# Mutations in a minibinder against a Nitrosomonas CheW-like protein

The target was a CheW-like domain-containing protein from Nitrosomonas.

Target sequence: MYAGWGYSLVLTAQSGQNIQKTSSTIPVLGITVNEERWLIPMRDIKEILLVPSITPVFLTQPWFLGVVNIRGIIYGVSDLNAYLNKEPVNINVKTRIFLLASYLGTGYALLAENMLGIRDLTEFTLQSDSKDQQPVVAAQYQDRQNRYWRMLNLPALMQLDSFLDVSR

Starting binder: MSKIEQAIEKLKKEYGAENINEEKIREALKAEPQLVELALGYDFDGKFDESIGPQAMKIVYKAYRKKN

A model of the two together, with the target as the first chain:
């Protein structure tokens, strides 16, 4: 049994550009989506939380789960798995929501099934020959164990009518 | 006027009646009373917060707006 009350992992992404020096880090969050490995730049994430009670908004796209109130801000919560492959996330003790950074748009959150931890993008090798042409994939990488990862392009996602329009 | 109809009137005033699917909104609000409370400005604890209603109404509008 998962014994811990979830700590609210408050991960504040820094805005702005990294200063180019001899030692820099580019923090990224690892998640799974439909058993595939994805990376999310930490600058795109305002917070990571345990899944609170979600108020459903019915008669919308099945991947749009509803709304939550986080300290006076109402966030729309979308199931990233369902949006990308139409299979809903099974909410469990490992499930988290992450609030999108304000520069992407206020009041947006994504449900993710598994968090794989925060990594440094400098540990990855950019793959120059990617066949993945989805607009929500910014780039593809390999880790030191030769496993493939996709970088989620949240700015691009936030430009897609297919994501922004939850109506059906 | 019922709470559902109050929420719908607020949506019409803010977004224009021609821009929302009123029938769909009524059906969705009947199915989830908590969403009605949020649209009227009340959180899970029943406390009024004037910032909540407009945010919830914006989400309701985006979910049930008519497309051109």
């Amino acid at each position: 049994m998962y014994a811990g009350w979830g700590y609210s992992l408050v991960l504040t992404a820094q805005s702005g550009q990294n200063i180019q020096k001899t030692s820099s880090t580019i923090p990224v969050l690892g998640i799974t989506v439909n058993e595939e490995r994805w990376l999310i730049p930490m600058r795109d994430i305002k917070e990571i939380l345990l899944v609170p009670s979600i108020t459903p908004v019915f008669l919308t796209q099945p991947w749009f789960l509803g709304v939550v109130n986080i300290r006076g801000i109402i966030y729309g919560v979308s199931d990233l798995n369902a949006y990308l492959n139409k299979e809903p996330v099974n909410i469990n003790v490992k499930t988290r929501i992450f609030l999108l950074a304000s520069y992407l748009g206020t009041g947006y959150a994504l449900l993710a099934e598994n968090m794989l931890g925060i990594r440094d993008l400098t540990e990855f090798t950019l793959q120059s020959d990617s066949k993945d042409q989805q607009p929500v994939v910014a780039a593809q990488y390999q880790d030191r164990q030769n496993r493939y990862w996709r970088m989620l392009n949240l700015p691009a996602l936030m430009q897609l009518d297919s994501f922004l329009d939850v109506s059906r | 006027m019922s709470k559902i109809e109050q929420a719908i009137e607020k949506l019409k005033k803010e977004y224009g009646a021609e821009n929302i699917n009123e029938e769909k909104i009524r059906e969705a609000l009947k199915a989830e009373p908590q969403l009605v409370e949020l649209a009227l400005g009340y959180d899970f604890d029943g406390k009024f917060d004037e910032s909540i209603g407009p945010q919830a109404m914006k989400i309701v509008y985006k979910a049930y707006r008519k497309k051109n």

All structures and binding effects described here were computed, and none were measured.

## Trial 1

The starting binder received p.Glu32Ser+p.Gly46Glu+p.Ile59Val. Loop residue Glu32 had contacted target Thr55, Pro56 and Phe58, Gly46 had no stable partner, and Ile59 in helix 4 had met target Val67 and Ile74. Predicted binding was much weaker. Ser32 hydrogen-bonded to the Pro56 backbone but left Thr55, and Val59 no longer reached Ile74. Shorter side chains probably covered this surface less well.

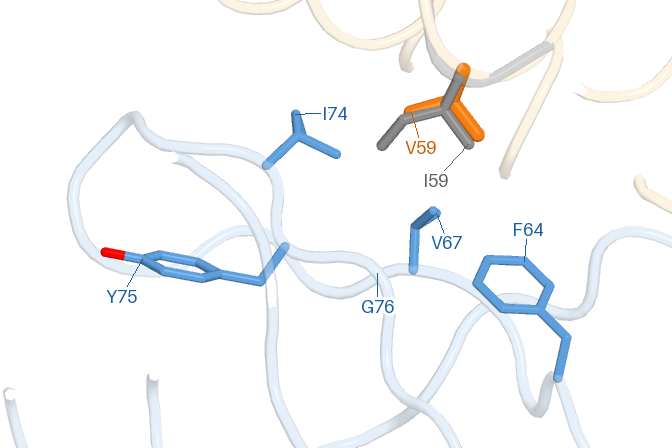
Binder p.Ile59Val near target Val67 and Ile74, with the old side chain gray, the new one orange and target residues blue. The close-ups each come from a single predicted structure, whose polar contacts are dashed; the description keeps to bonds found in a majority of the models.

## Trial 2

Next came p.Lys24Val+p.Leu38Ser+p.Lys62Gln. Lys24 had touched target Leu59 and hydrogen-bonded to the target's Arg168 backbone, Leu38 had met target Thr55, and Lys62 had hydrogen-bonded to target Tyr108. The combination was predicted to be strongly deleterious. No reliable complex emerged, leaving the cause unresolved.

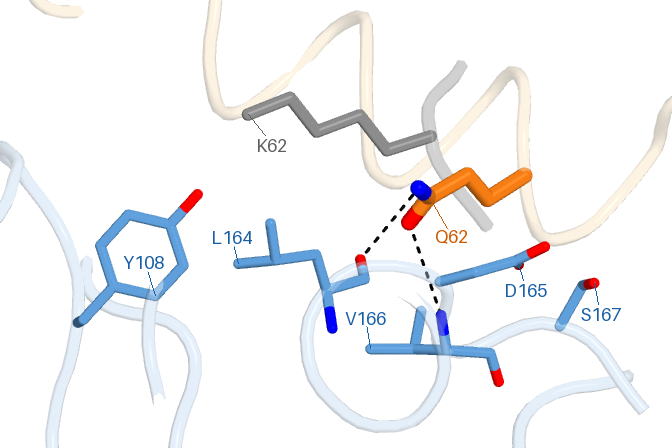
Binder p.Lys62Gln near target Tyr108 and Asp165.

## Trial 3

This trial introduced p.Ala28Ser+p.Ile59Met+p.Tyr64Glu. Ala28 had grazed target Phe58 and Leu59, and Ile59 had contacted target Val67 and Ile74. Tyr64 in helix 4 had lain along target Val57 to Thr60, hydrogen-bonding to the Phe58 backbone. Predicted binding weakened greatly, and the binder's placement became uncertain. A carboxylate may have suited this largely nonpolar loop poorly, though its effect was not isolated.

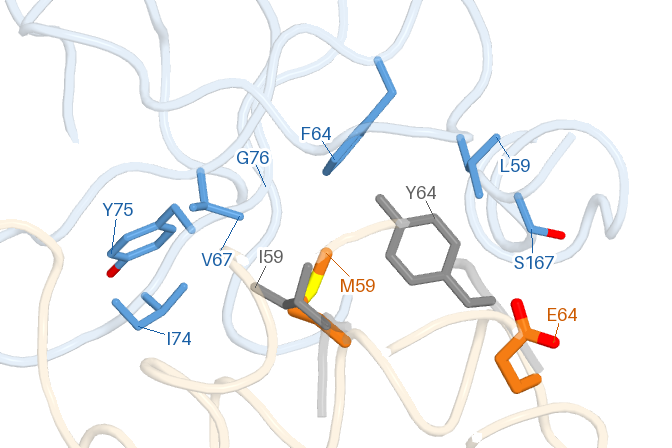
Binder p.Ile59Met+p.Tyr64Glu near target Leu59, Val67 and Ile74.

## Trial 4

The single mutation p.Glu32Ile replaced the glutamate lying against target Thr55, Pro56 and Phe58. It was predicted to be highly deleterious. Without a dependable model of the complex, contacts offered no explanation, but glutamate's particular reach and charge may have mattered.

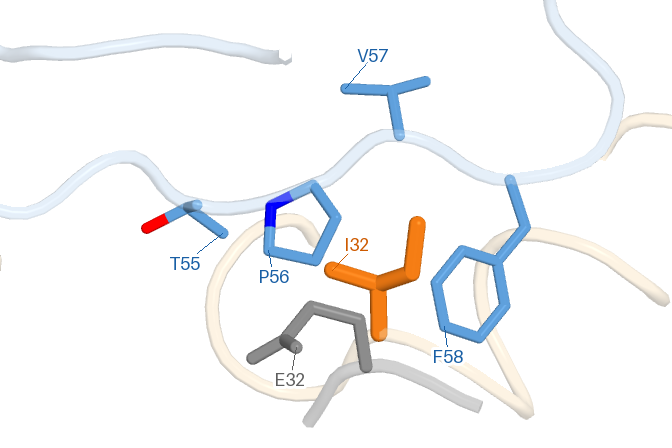
Binder p.Glu32Ile beside target Thr55 to Phe58.

## Trial 5

In a binder loop, p.Phe44Asp removed a ring that had only brushed target Ser53 and Thr55. Predicted binding was stronger, and this variant replaced the starting binder as the best design so far. Asp44 made no lasting target contact, so the benefit was perhaps indirect, from exchanging a poorly buried hydrophobic group for a water-compatible one.

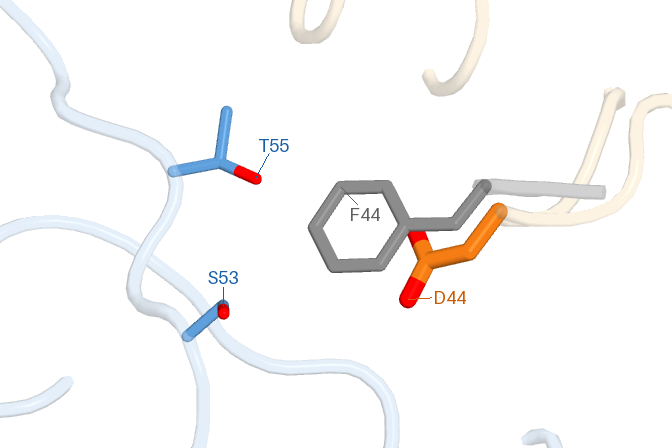
Binder p.Phe44Asp near target Ser53 and Thr55.

## Trial 6

Helix 2 received p.Glu27Phe+p.Ala28Asn+p.Ala31Lys. Glu27 had rested on target Leu59 and Ala31 on target Phe58, while Ala28 had skimmed both. The set was predicted to be deleterious. All three replacements contacted that patch and binder Lys67 gained target Ser167, but binder Tyr64 lost target Leu59 and Thr60. The added bulk may have displaced the tyrosine.

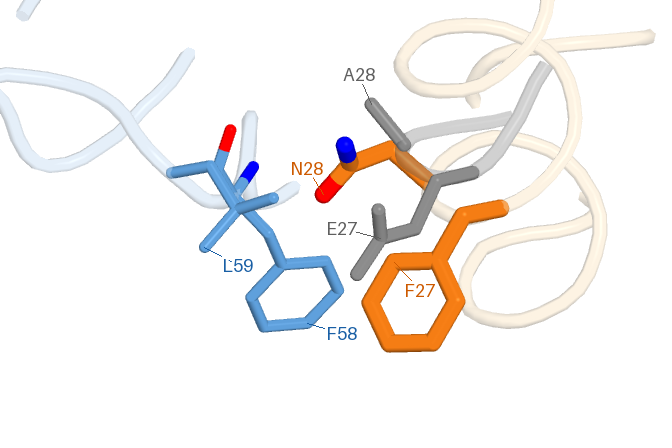
Binder p.Glu27Phe+p.Ala28Asn beside target Phe58 and Leu59.

## Trial 7

With p.Ala31Gly+p.Glu32Met+p.Leu38Ile, three residues facing one target loop changed: Ala31 had met its Phe58, Glu32 its Thr55, Pro56 and Phe58, and Leu38 its Thr55. Predicted binding was weaker. Gly31 scarcely reached Phe58, Met32 lay on target Val57 and Phe58, and Ile38 kept Thr55. Binder Ile52 gained target Gly72 and Ile74, but binder Lys24, Glu27 and Ile59 lost contacts, suggesting an unfavorable shift across the interface.

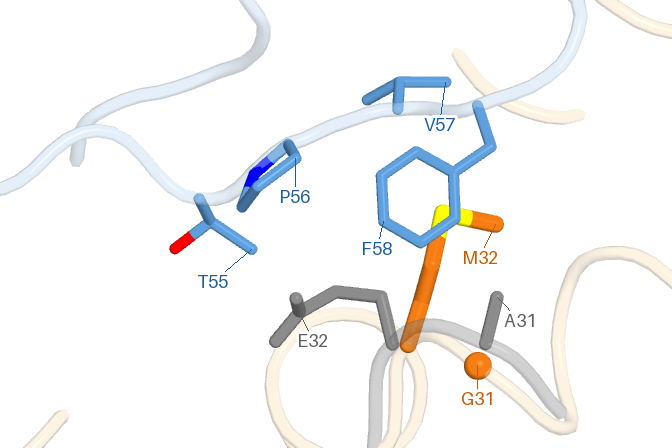
Binder p.Ala31Gly+p.Glu32Met beside target Thr55 to Phe58.

## Trial 8

The mutations were p.Glu32Asn+p.Asp43Gly+p.Tyr64Leu. Glu32 and Tyr64 had together covered target Thr55 to Thr60, and Asp43 had lightly touched target Asn69. Predicted binding was far weaker, and the binder could not be placed reliably. Shortening both residues that held the target loop was a plausible cause.

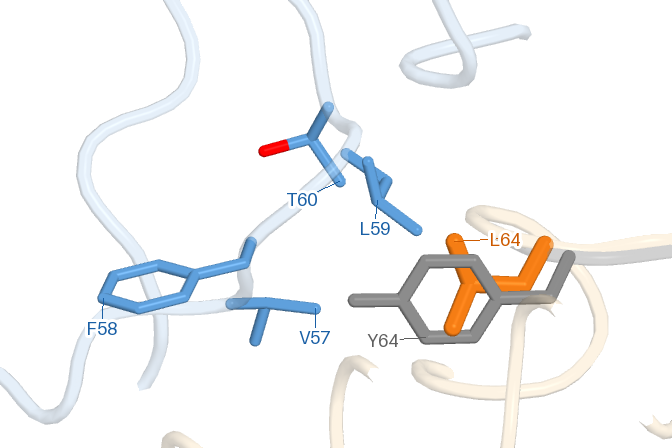
Binder p.Tyr64Leu beside target Val57 to Thr60.

## Trial 9

This trial combined p.Lys24Phe+p.Ala63Glu+p.Arg65Leu. Lys24 had engaged target Leu59 and Arg168; Ala63 had grazed target Val57, Thr60, Val166 and Ser167, and Arg65 target Asp165. The change was predicted to be severely deleterious. No trustworthy arrangement was found, although a charged glutamate might have fitted poorly in the alanine's space.

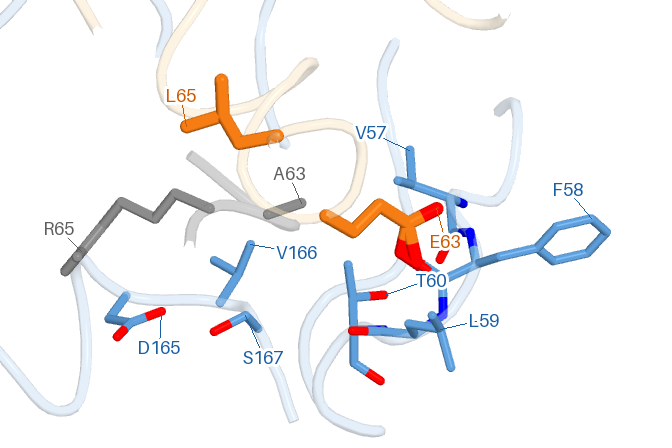
Binder p.Ala63Glu+p.Arg65Leu near target Val57, Thr60 and Asp165 to Ser167.

## Trial 10

The binder next received p.Asp44Glu+p.Pro54Glu+p.Tyr64Phe. Asp44 and Pro54 had lacked stable target partners, whereas Tyr64 had spanned target Val57 to Thr60 and hydrogen-bonded to the Phe58 backbone. The set was predicted to be beneficial and was carried forward. Phe64 kept Val57, Leu59 and Thr60 without that bond, suggesting that the ring mattered more than the hydroxyl. Glu44 brushed target Asn69, Glu54 found no partner, and binder Ile52 gained target Ile74. No single mutation could be credited.

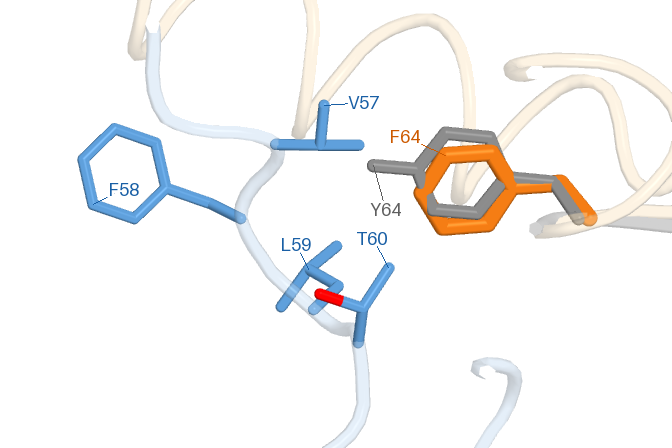
Binder p.Tyr64Phe beside target Val57 to Thr60.

## Trial 11

In p.Gln34Pro+p.Glu44Ala+p.Ile59Thr, the old residues had contacted target Thr55, Asn69 (faintly), and Val67 with Ile74, respectively. Predicted binding became much weaker. Pro34 hardly reached Thr55, Ala44 had no partner, and Thr59 lost Ile74. Binder Glu32 and Phe64 also shed contacts, although helix 2 gained some with target Phe58. Proline may have disturbed helix 3, and threonine probably suited the hydrophobic strands less well.

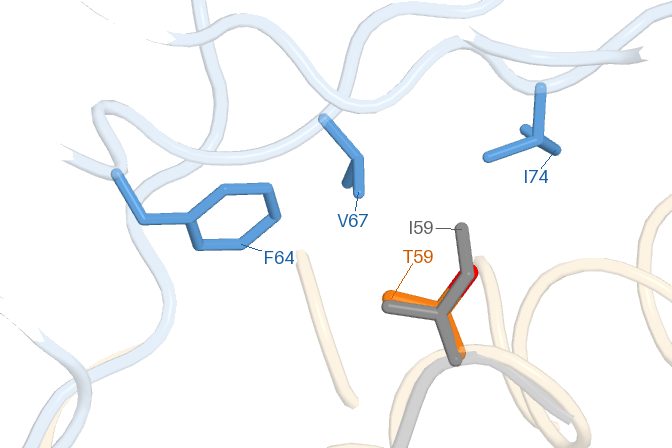
Binder p.Ile59Thr near target Val67 and Ile74.

## Trial 12

Before p.Lys24Leu+p.Glu27Asp+p.Ile52Ala, Lys24 and Glu27 had rested against target Leu59, and Ile52 in helix 4 against target Gly72 and Ile74. The mutations were predicted to be strongly deleterious. The binding geometry was unresolved, but lost reach at binder positions 27 and 52 may have contributed.

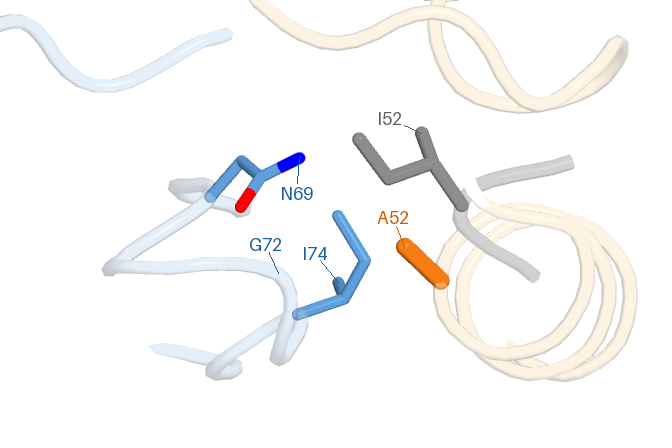
Binder p.Ile52Ala near target Asn69, Gly72 and Ile74.

## Trial 13

On its own, p.Ala31Lys lengthened a helix 2 residue that had touched target Phe58. It was predicted to be neutral and was not kept. Lys31 preserved the contact, presumably through its aliphatic stem.

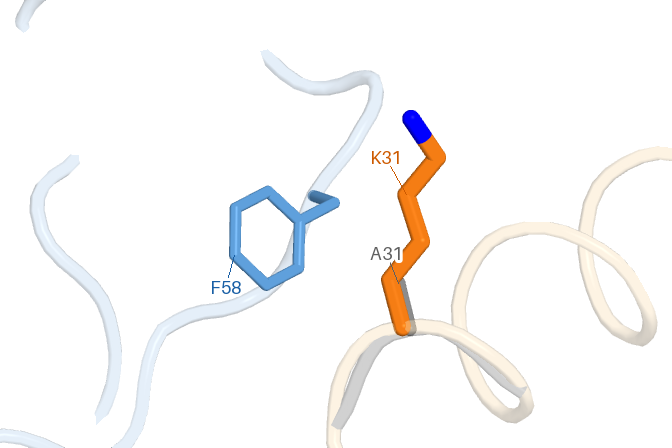
Binder p.Ala31Lys beside target Phe58.

## Trial 14

In helix 3, p.Leu35Ser replaced a leucine that had sat against target Val57. Predicted binding was far weaker, with no credible docked structure. A small polar side chain probably sacrificed hydrophobic packing against the valine, and possibly within the binder too.

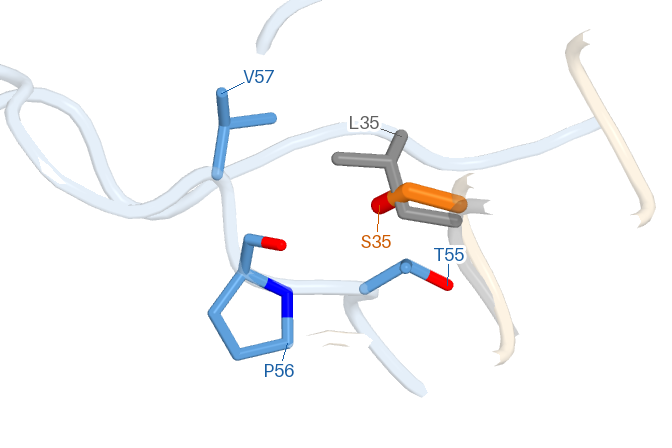
Binder p.Leu35Ser near target Thr55 to Val57.

## Trial 15

The mutation p.Ala28Asn enlarged an alanine at the margin of target Phe58 and Leu59. Predicted binding was essentially unchanged, and alanine was retained. Asn28 met Phe58 and hydrogen-bonded to its backbone, and binder Leu35 gained target Thr55. Binder Glu32 lost both of those target residues, so gains and losses may have cancelled.

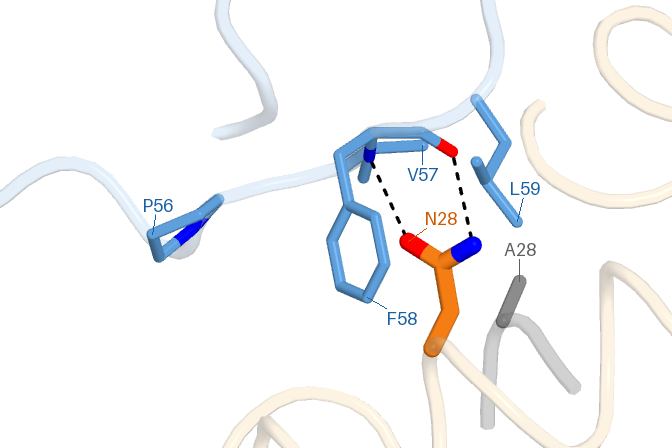
Binder p.Ala28Asn beside target Pro56 to Leu59.

## Trial 16

In helix 2, p.Lys24Ala shortened a lysine that had leaned on target Leu59. The effect was predicted to be neutral, and the mutation was not adopted. Ala24 only grazed Leu59 and binder Phe64 lost target Thr60, suggesting that both contacts contributed little.

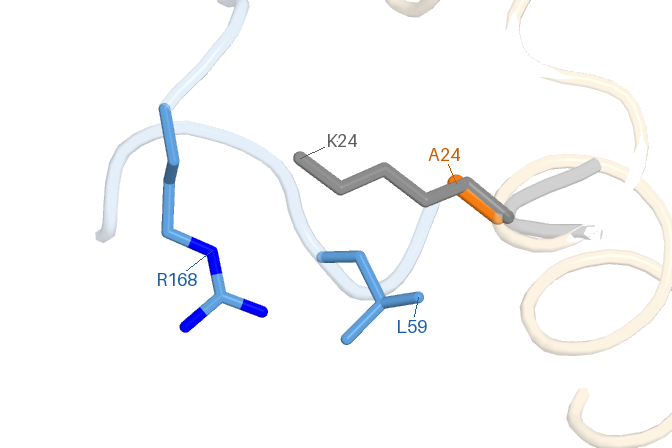
Binder p.Lys24Ala near target Leu59 and Arg168.

## Trial 17

With p.Ala31Tyr, a ring replaced the alanine touching target Phe58. Predicted binding stayed about the same, leaving the best design so far in place. Tyr31 kept Phe58 and binder Ala28 gained target Leu59. This position apparently had room for bulk without profiting from it.

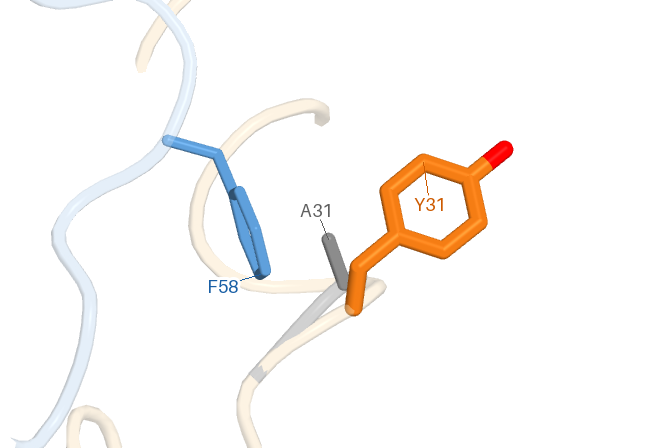
Binder p.Ala31Tyr beside target Phe58.

## Final design and target preferences

The best design came from trial 10 and carried p.Phe44Glu+p.Pro54Glu+p.Tyr64Phe relative to the start. Its predicted binding was much stronger than the starting binder's, and its interface was modelled with confidence.

Final binder: MSKIEQAIEKLKKEYGAENINEEKIREALKAEPQLVELALGYDEDGKFDESIGEQAMKIVYKAFRKKN

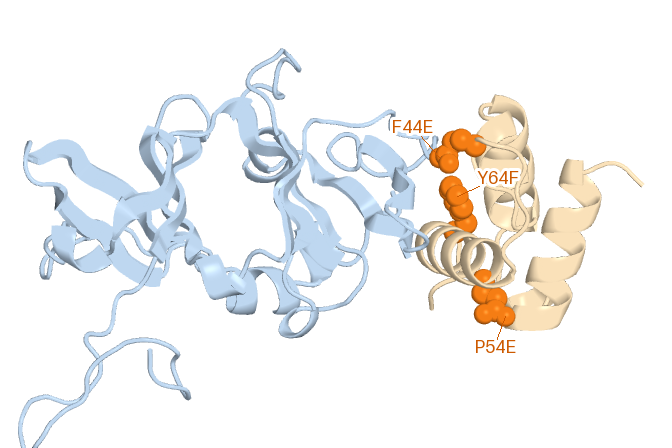
The final complex, with the target pale blue, the binder pale orange and side chains that differ from the start as orange spheres.

The predictions favored covering two largely nonpolar target surfaces. On the Thr55 to Thr60 loop, they favored binder Glu32 and hydrophobic Leu35, each supported by a single mutation, and an aromatic ring at binder position 64. Around target Val67 and Gly72 to Ile74, they favored isoleucine at binder positions 52 and 59, although evidence for 52, 59 and 64 came only from combined mutations. Binder Gln55 hydrogen-bonded to the target's Gly72 and Ile74 backbone, and binder Lys67 formed a salt bridge with target Asp165, but neither was varied.

Elsewhere on the binder, the predictions favored an acidic residue at 44 and tolerated alanine at 24, asparagine at 28, and lysine or tyrosine at 31 individually. They disfavored replacing Glu32, making position 35 small and polar, and combinations that enlarged several helix 2 residues, shortened Ile52 or Ile59, or removed the ring at 64.